# Changes to a minibinder for a TetR family regulator

The target is a TetR family transcriptional regulator C-terminal domain-containing protein from Gammaproteobacteria.

Target sequence: MLCQGKCIAVTHGAKVADLSETMRLALKRGTRGIIGRLAQAIEAGMADGSLSIKGSAHDNAESLYQLWLGASVMVKIGRTTHPFEIAMKTTRQILHLSA

Starting binder sequence: KKKKKKTKFDKKVEELVDDAIEAFKKLQEKLDDDDADDDEIEEAAAELDEYLYAAFALVAVTNNPELKEKFRKSKKAYIEFI

A model of the two together, with the target as the first chain:
Amino acid sequence: MLCQGKCIAVTHGAKVADLSETMRLALKRGTRGIIGRLAQAIEAGMADGSLSIKGSAHDNAESLYQLWLGASVMVKIGRTTHPFEIAMKTTRQILHLSA
Amino acid sequence: KKKKKKTKFDKKVEELVDDAIEAFKKLQEKLDDDDADDDEIEEAAAELDEYLYAAFALVAVTNNPELKEKFRKSKKAYIEFI
């Protein structure tokens, strides 16, 4: 019984595996690309004085992407935008807005 | 100092917001298209989510009110969609 909820994926194996595997690979590639674009934007903001960070631009971009992914999930679950407000506060703290 | 000039940062944020708007438009078109299959719809939805997560993060720190409003409209439409 340990995997009955997770074994539903095995029962729909071709659909979930194809959707999950095809979608997983697409998300993996897209996520990497988008995080790179976030890092480039953070670097541009540091160069022009719009923001400052601790640590690397890439690590902060990963953290922000993960933060907003989680916030988006919580918005869908709760049907409220409150998680976006919390994520916004955290984003401003991480990027140390100078303006 | 001229307040309306877009910084390189603002331009990168604008690109992401524009991409999110186009991705949302593509998703709406796929949902209205009787010929679109489930894989096409899921791909469009995944693309939208990727741009939205990035746009949410960067709009938080932009000082450009035009970009904030453009993204606000897209965010509202997305929330109502889900």

All structures and outcomes here are computed predictions, not measurements, and real binding may differ.

1. The first candidate combines E50→M and A54→L in the binder's second helix. E50 lies against target G30 and I34, and A54 against target L38. Predicted binding is about the same, so the starting design remains the running best. M50 adds target L27 and L54 adds target I34 and Y65, but the binder shifts, separating its Y53, A60 and I79 from target Y65, T91 and T81, respectively. The local gains may be cancelled by these losses.

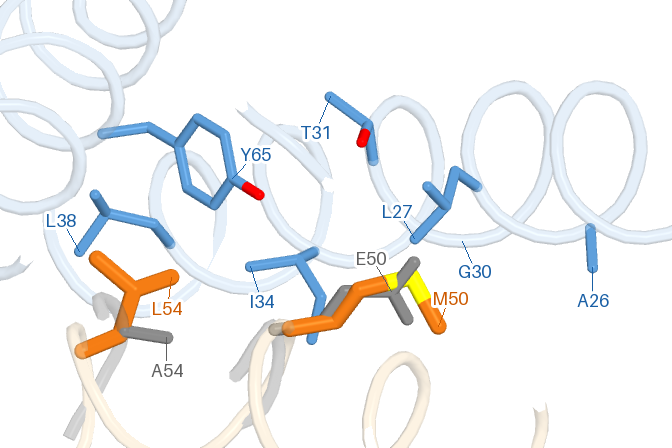
E50→M and A54→L near target L27, G30, I34, L38 and Y65, with old side chains gray, new ones orange and target residues blue. These views use one predicted model apiece and draw its polar contacts as dashes; some don't hold up in repeat predictions, and the text doesn't count them.

2. E50→N alone replaces the glutamate beside target G30 and I34 with a shorter, neutral amide. The modelled interface improves, and this becomes the running best. N50 keeps the I34 contact and hydrogen bonds to target H12 and Y65, while binder T7, A54 and V61 gain contacts. Methionine also removed the charge, without benefit in its pairing, so the hydrogen bonds are the likelier explanation.

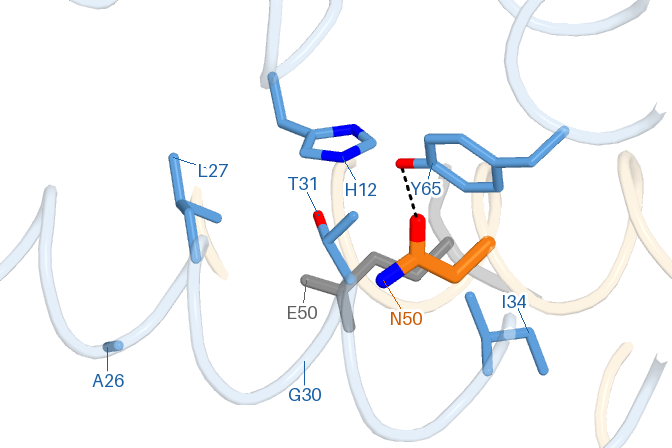
E50→N with target H12, G30, I34 and Y65.

3. I79→F alters a third-helix residue that has no consistent target contact in the running best. Expected affinity is essentially unchanged, and isoleucine stays. The new ring meets target F84, but this aromatic contact apparently adds little.

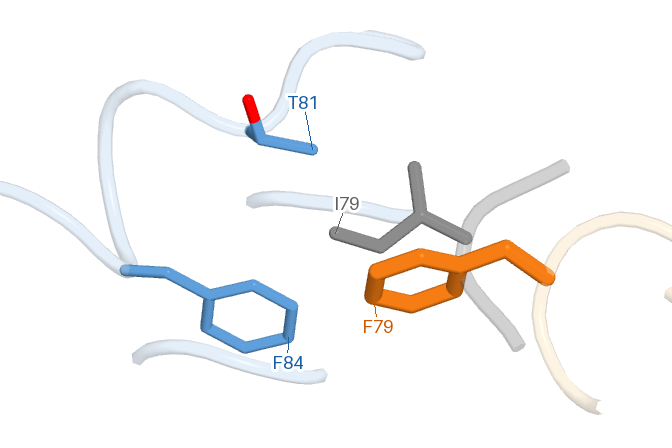
I79→F with target T81 and F84.

4. L16→A trims a first-helix side chain that rests against target R37. Predicted binding is stronger, and the change is kept. A16 makes no lasting target contact. Elsewhere, binder L58 reaches target A41, binder V61 exchanges target H96 for L51, and binder E42 loses a salt bridge to target K15. Less bulk may let the helices settle differently, though the contacts offer no clear explanation.

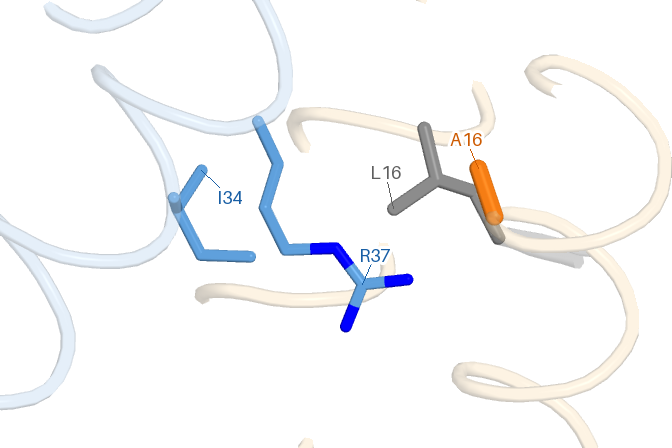
L16→A with target I34 and R37.

5. V61→Y puts a large ring in the second helix, where valine nestles among target L51, T91, R92 and L95. The modelled interface deteriorates sharply, and valine is retained. Tyrosine reaches only L51 and L95 of that group, and binder K8 loses a backbone hydrogen bond with target D48. The ring probably fits poorly in a site suited to a compact side chain.

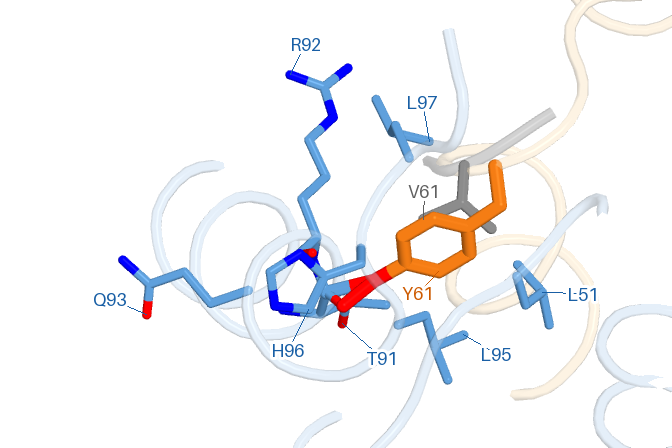
V61→Y among target L51, T91, R92 and L95.

6. K12→H changes a first-helix residue that touches target A41. The change is expected to enhance affinity and joins the running best. The histidine touches target Q40 as well as A41, suggesting that its compact ring lies against this helix better than a flexible, charged lysine does.

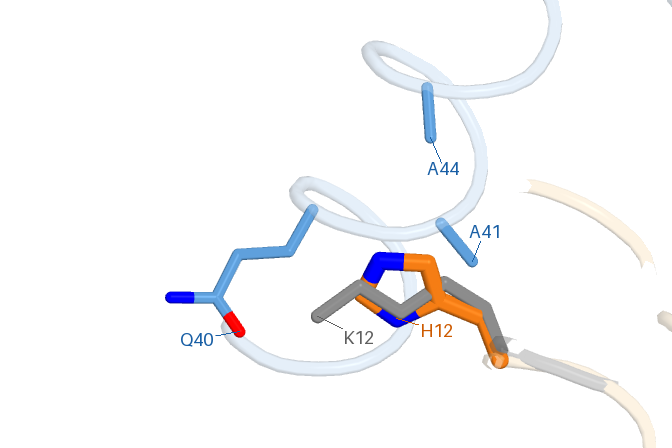
K12→H with target Q40, A41 and A44.

7. This candidate pairs A36→V, at a loop position with no regular target contact, with F56→I in the second helix, where phenylalanine lies against target W68 and F84. Predicted binding is weaker, and neither change is kept. V36 only grazes target K6, while I56 holds W68 but loses F84. The short, branched isoleucine may be unable to span both rings, although the loop change could also contribute.

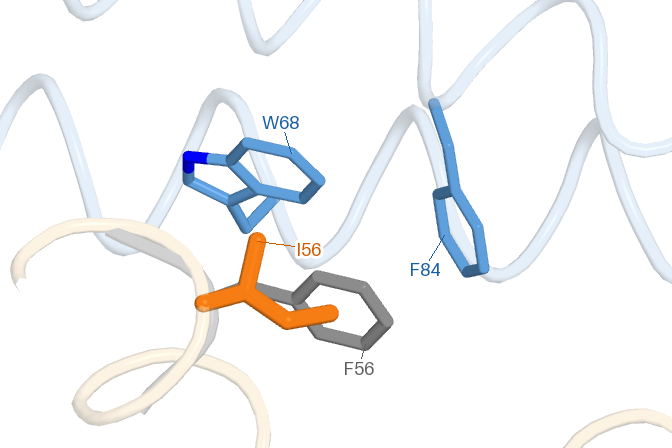
F56→I with target W68 and F84.

8. A36→R and V61→D introduce charges at the same loop position and at the valine surrounded by target L51, T91, R92 and L95. The pair is expected to reduce affinity and is dropped. R36 just brushes target L2. D61 stays beside L51 and L95 and hydrogen bonds to target H96, but loses T91 and R92, as tyrosine did. A carboxylate among leucines probably costs more than the bond repays, though its effect is not separated from that of R36.

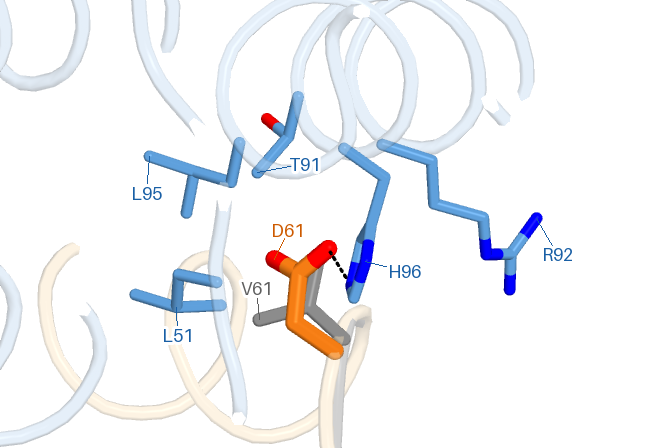
V61→D among target L51, T91, R92, L95 and H96.

9. Y53→D removes a second-helix ring that contacts target Y65, W68, L69 and S72. Predicted binding is much weaker, so tyrosine stays. Aspartate offers only a hydrogen bond to S72, and binder N50 also loses its packing against Y65. A small, charged group seems unable to cover this largely hydrophobic patch.

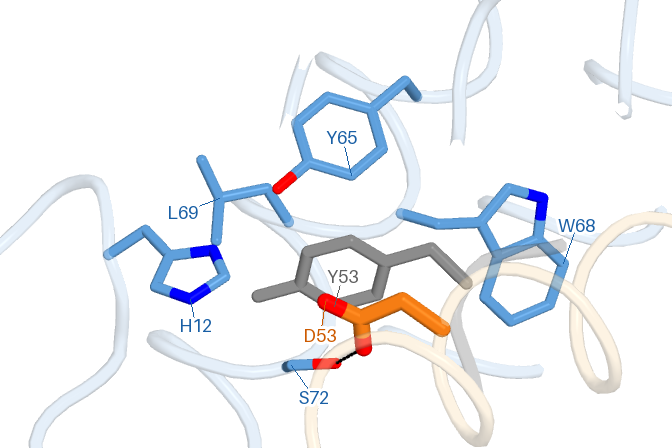
Y53→D facing target Y65, W68, L69 and S72.

10. Y51→L and Y53→I make both tyrosines aliphatic. Y51 touches target I34, and Y53 covers target Y65, W68, L69 and S72. The modelled interface is about as good as before, and the running best stands. Binder L51 still meets I34, and I53 retains Y65, W68 and L69, although binder A54 parts from target L38. Set beside the aspartate result, this suggests that position 53 needs hydrophobic bulk more than an aromatic ring.

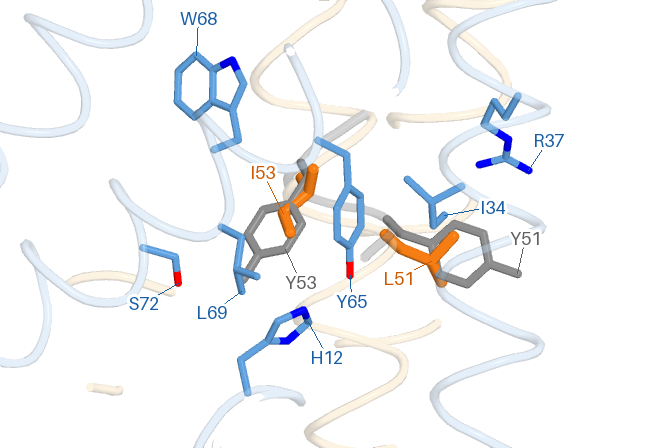
Y51→L and Y53→I with target I34, Y65, W68, L69 and S72.

11. D49→L replaces a second-helix aspartate that forms a salt bridge with target K76. The modelled interface deteriorates, and the change is discarded. Leucine makes only glancing contact with target A9. Binder D39, E42 and A46 gain contacts with target T22, S20 and L27, respectively, but these apparently do not make up for the lost charge pair.

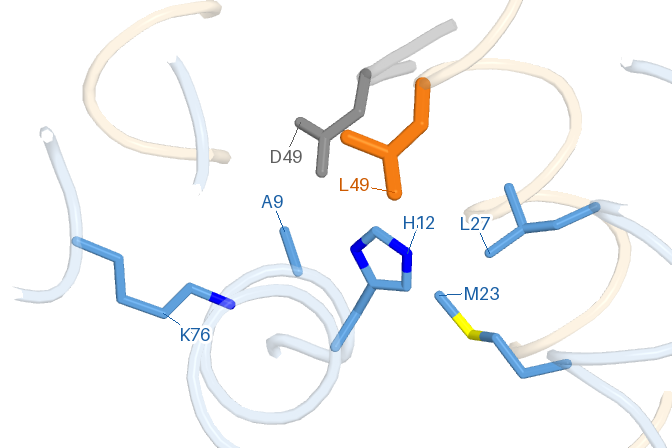
D49→L with target A9, H12, L27 and K76.

12. A60→V enlarges a second-helix alanine that sits against target M88 and T91 and makes a backbone hydrogen bond with target R92. This is expected to reduce affinity, so alanine remains. Valine touches the same residues, but the hydrogen bond is gone. Its extra methyl groups may prevent the close approach that the bond requires.

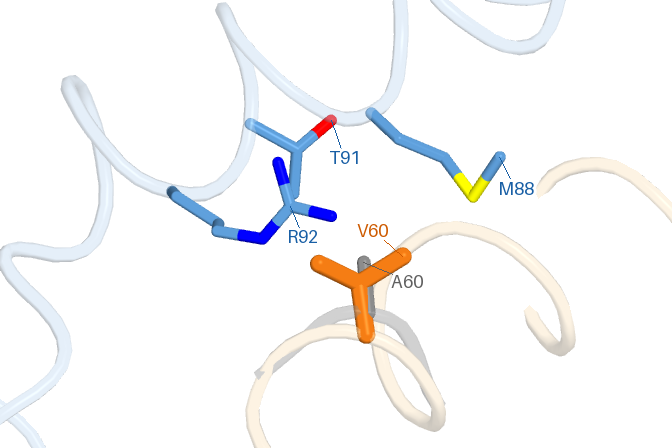
A60→V with target M88, T91 and R92.

13. F9→R in the first helix comes with E43→Y in the second. F9 contacts target A41, G45, S50 and L51 and has a backbone hydrogen bond with D48, whereas E43 only skims target M23 and A26. Predicted binding is weaker, and both changes are set aside. Y43 lies against target M23, A26 and L27. R9 touches target A44 and G45 and hydrogen bonds to S50, but gives up A41, L51 and the D48 bond. Binder K8 and A60 lose their backbone hydrogen bonds too. Loss of the phenylalanine's nonpolar fit is a plausible cause, though neither change is tested alone.

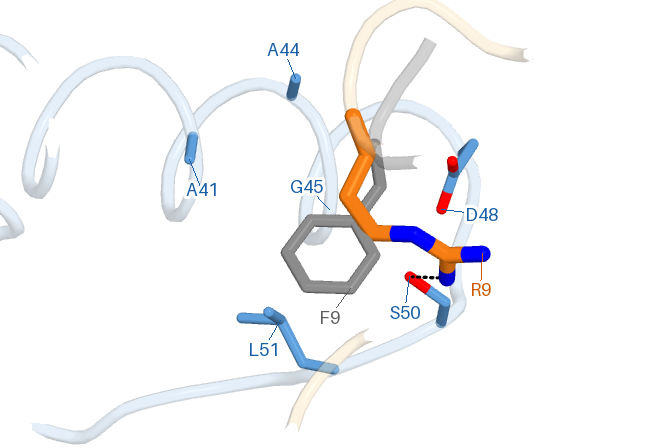
F9→R with target A41, A44, G45, D48, S50 and L51.

14. D39→E and F56→M both fall in the second helix. D39 scarcely reaches target M23, and F56 spans target W68 and F84. The modelled interface improves, and both changes are carried forward. E39 rests against M23 and hydrogen bonds to target S20, while M56 keeps both aromatic partners, as isoleucine did not. Binder E43 and F81 also gain contacts with target M23 and I8, respectively. The benefit could come from glutamate's reach, methionine's flexibility or both.

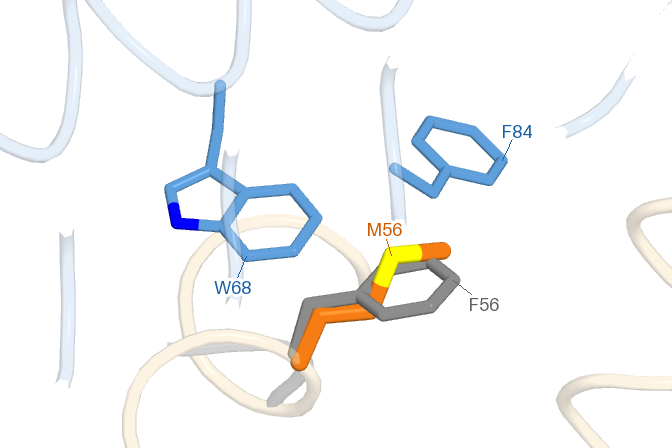
F56→M with target W68 and F84.

15. T7→L changes a loop residue in faint contact with target D48 and S50, and L52→M changes a second-helix residue with no persistent target contact. Predicted binding is stronger, making this the running best. L7 now lies against D48, while M52 still has no stable target partner. Binder F81 leaves target I8, and binder K68 approaches the similarly charged target R92. Better loop packing may help, but the contacts do not establish which change matters.

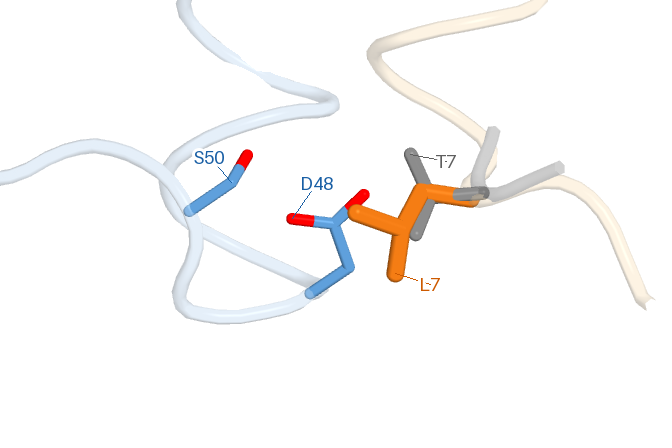
T7→L with target D48 and S50.

16. I41→V and L48→V shorten second-helix residues that make no consistent contact with the target. Expected affinity stays about level, and the running best is retained. Neither valine engages the target, which may explain the neutral result. Binder Y78 gains contacts with target S72 and F84, while binder K8 loses target A44.

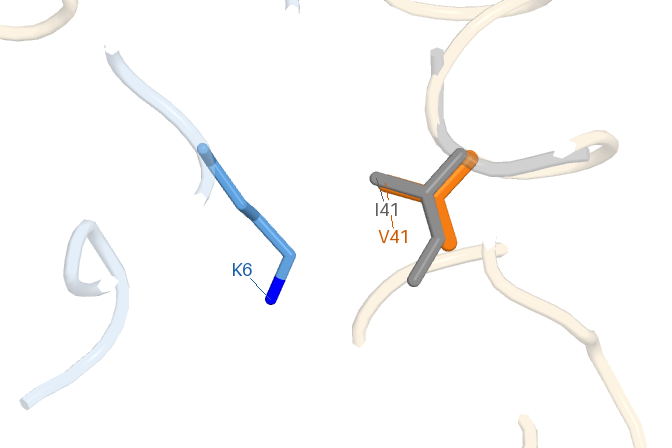
I41→V with target K6.

The best design overall is candidate 15, which carries T7→L, K12→H, L16→A, D39→E, E50→N, L52→M and F56→M. Its predicted binding is much stronger than that of the starting design, and its interface is modelled with confidence.

Final binder sequence: KKKKKKLKFDKHVEEAVDDAIEAFKKLQEKLDDDDADDEEIEEAAAELDNYMYAAMALVAVTNNPELKEKFRKSKKAYIEFI

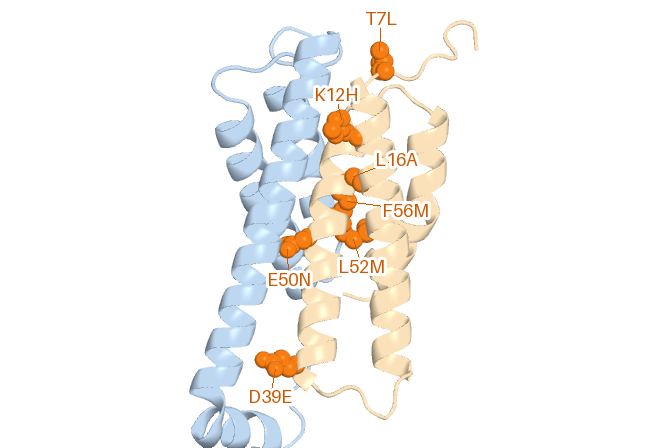
The whole final complex, with the target pale blue, the binder pale orange and side chains that differ from the start as orange spheres.

The predictions favor a binder whose second helix presents a closely fitted, mostly nonpolar face. Binder position 53 needs hydrophobic bulk over target Y65, W68 and L69, which tyrosine or apparently isoleucine can supply. Position 56 seems to need enough reach to touch both target W68 and F84, as methionine and phenylalanine do. Small residues suit the end of this helix, with alanine at 60 beside target M88 and R92, and valine at 61 among target L51, T91, R92 and L95.

Around this face, the predictions favor binder N50 hydrogen bonded to target Y65, and aspartate over leucine at 49, where it can pair with target K76. On the first helix they favor phenylalanine at 9 near target A41 and L51, histidine at 12 and alanine at 16. Binder L7, E39, M52 and M56 are supported only as members of paired changes.

The changes to avoid are those that put charge at binder positions 9, 53 or 61, add bulk at 60 or 61, or disturb the backbone hydrogen bonds with target D48 and R92. In these models, a new contact is of little use when it displaces an established, well-fitted one.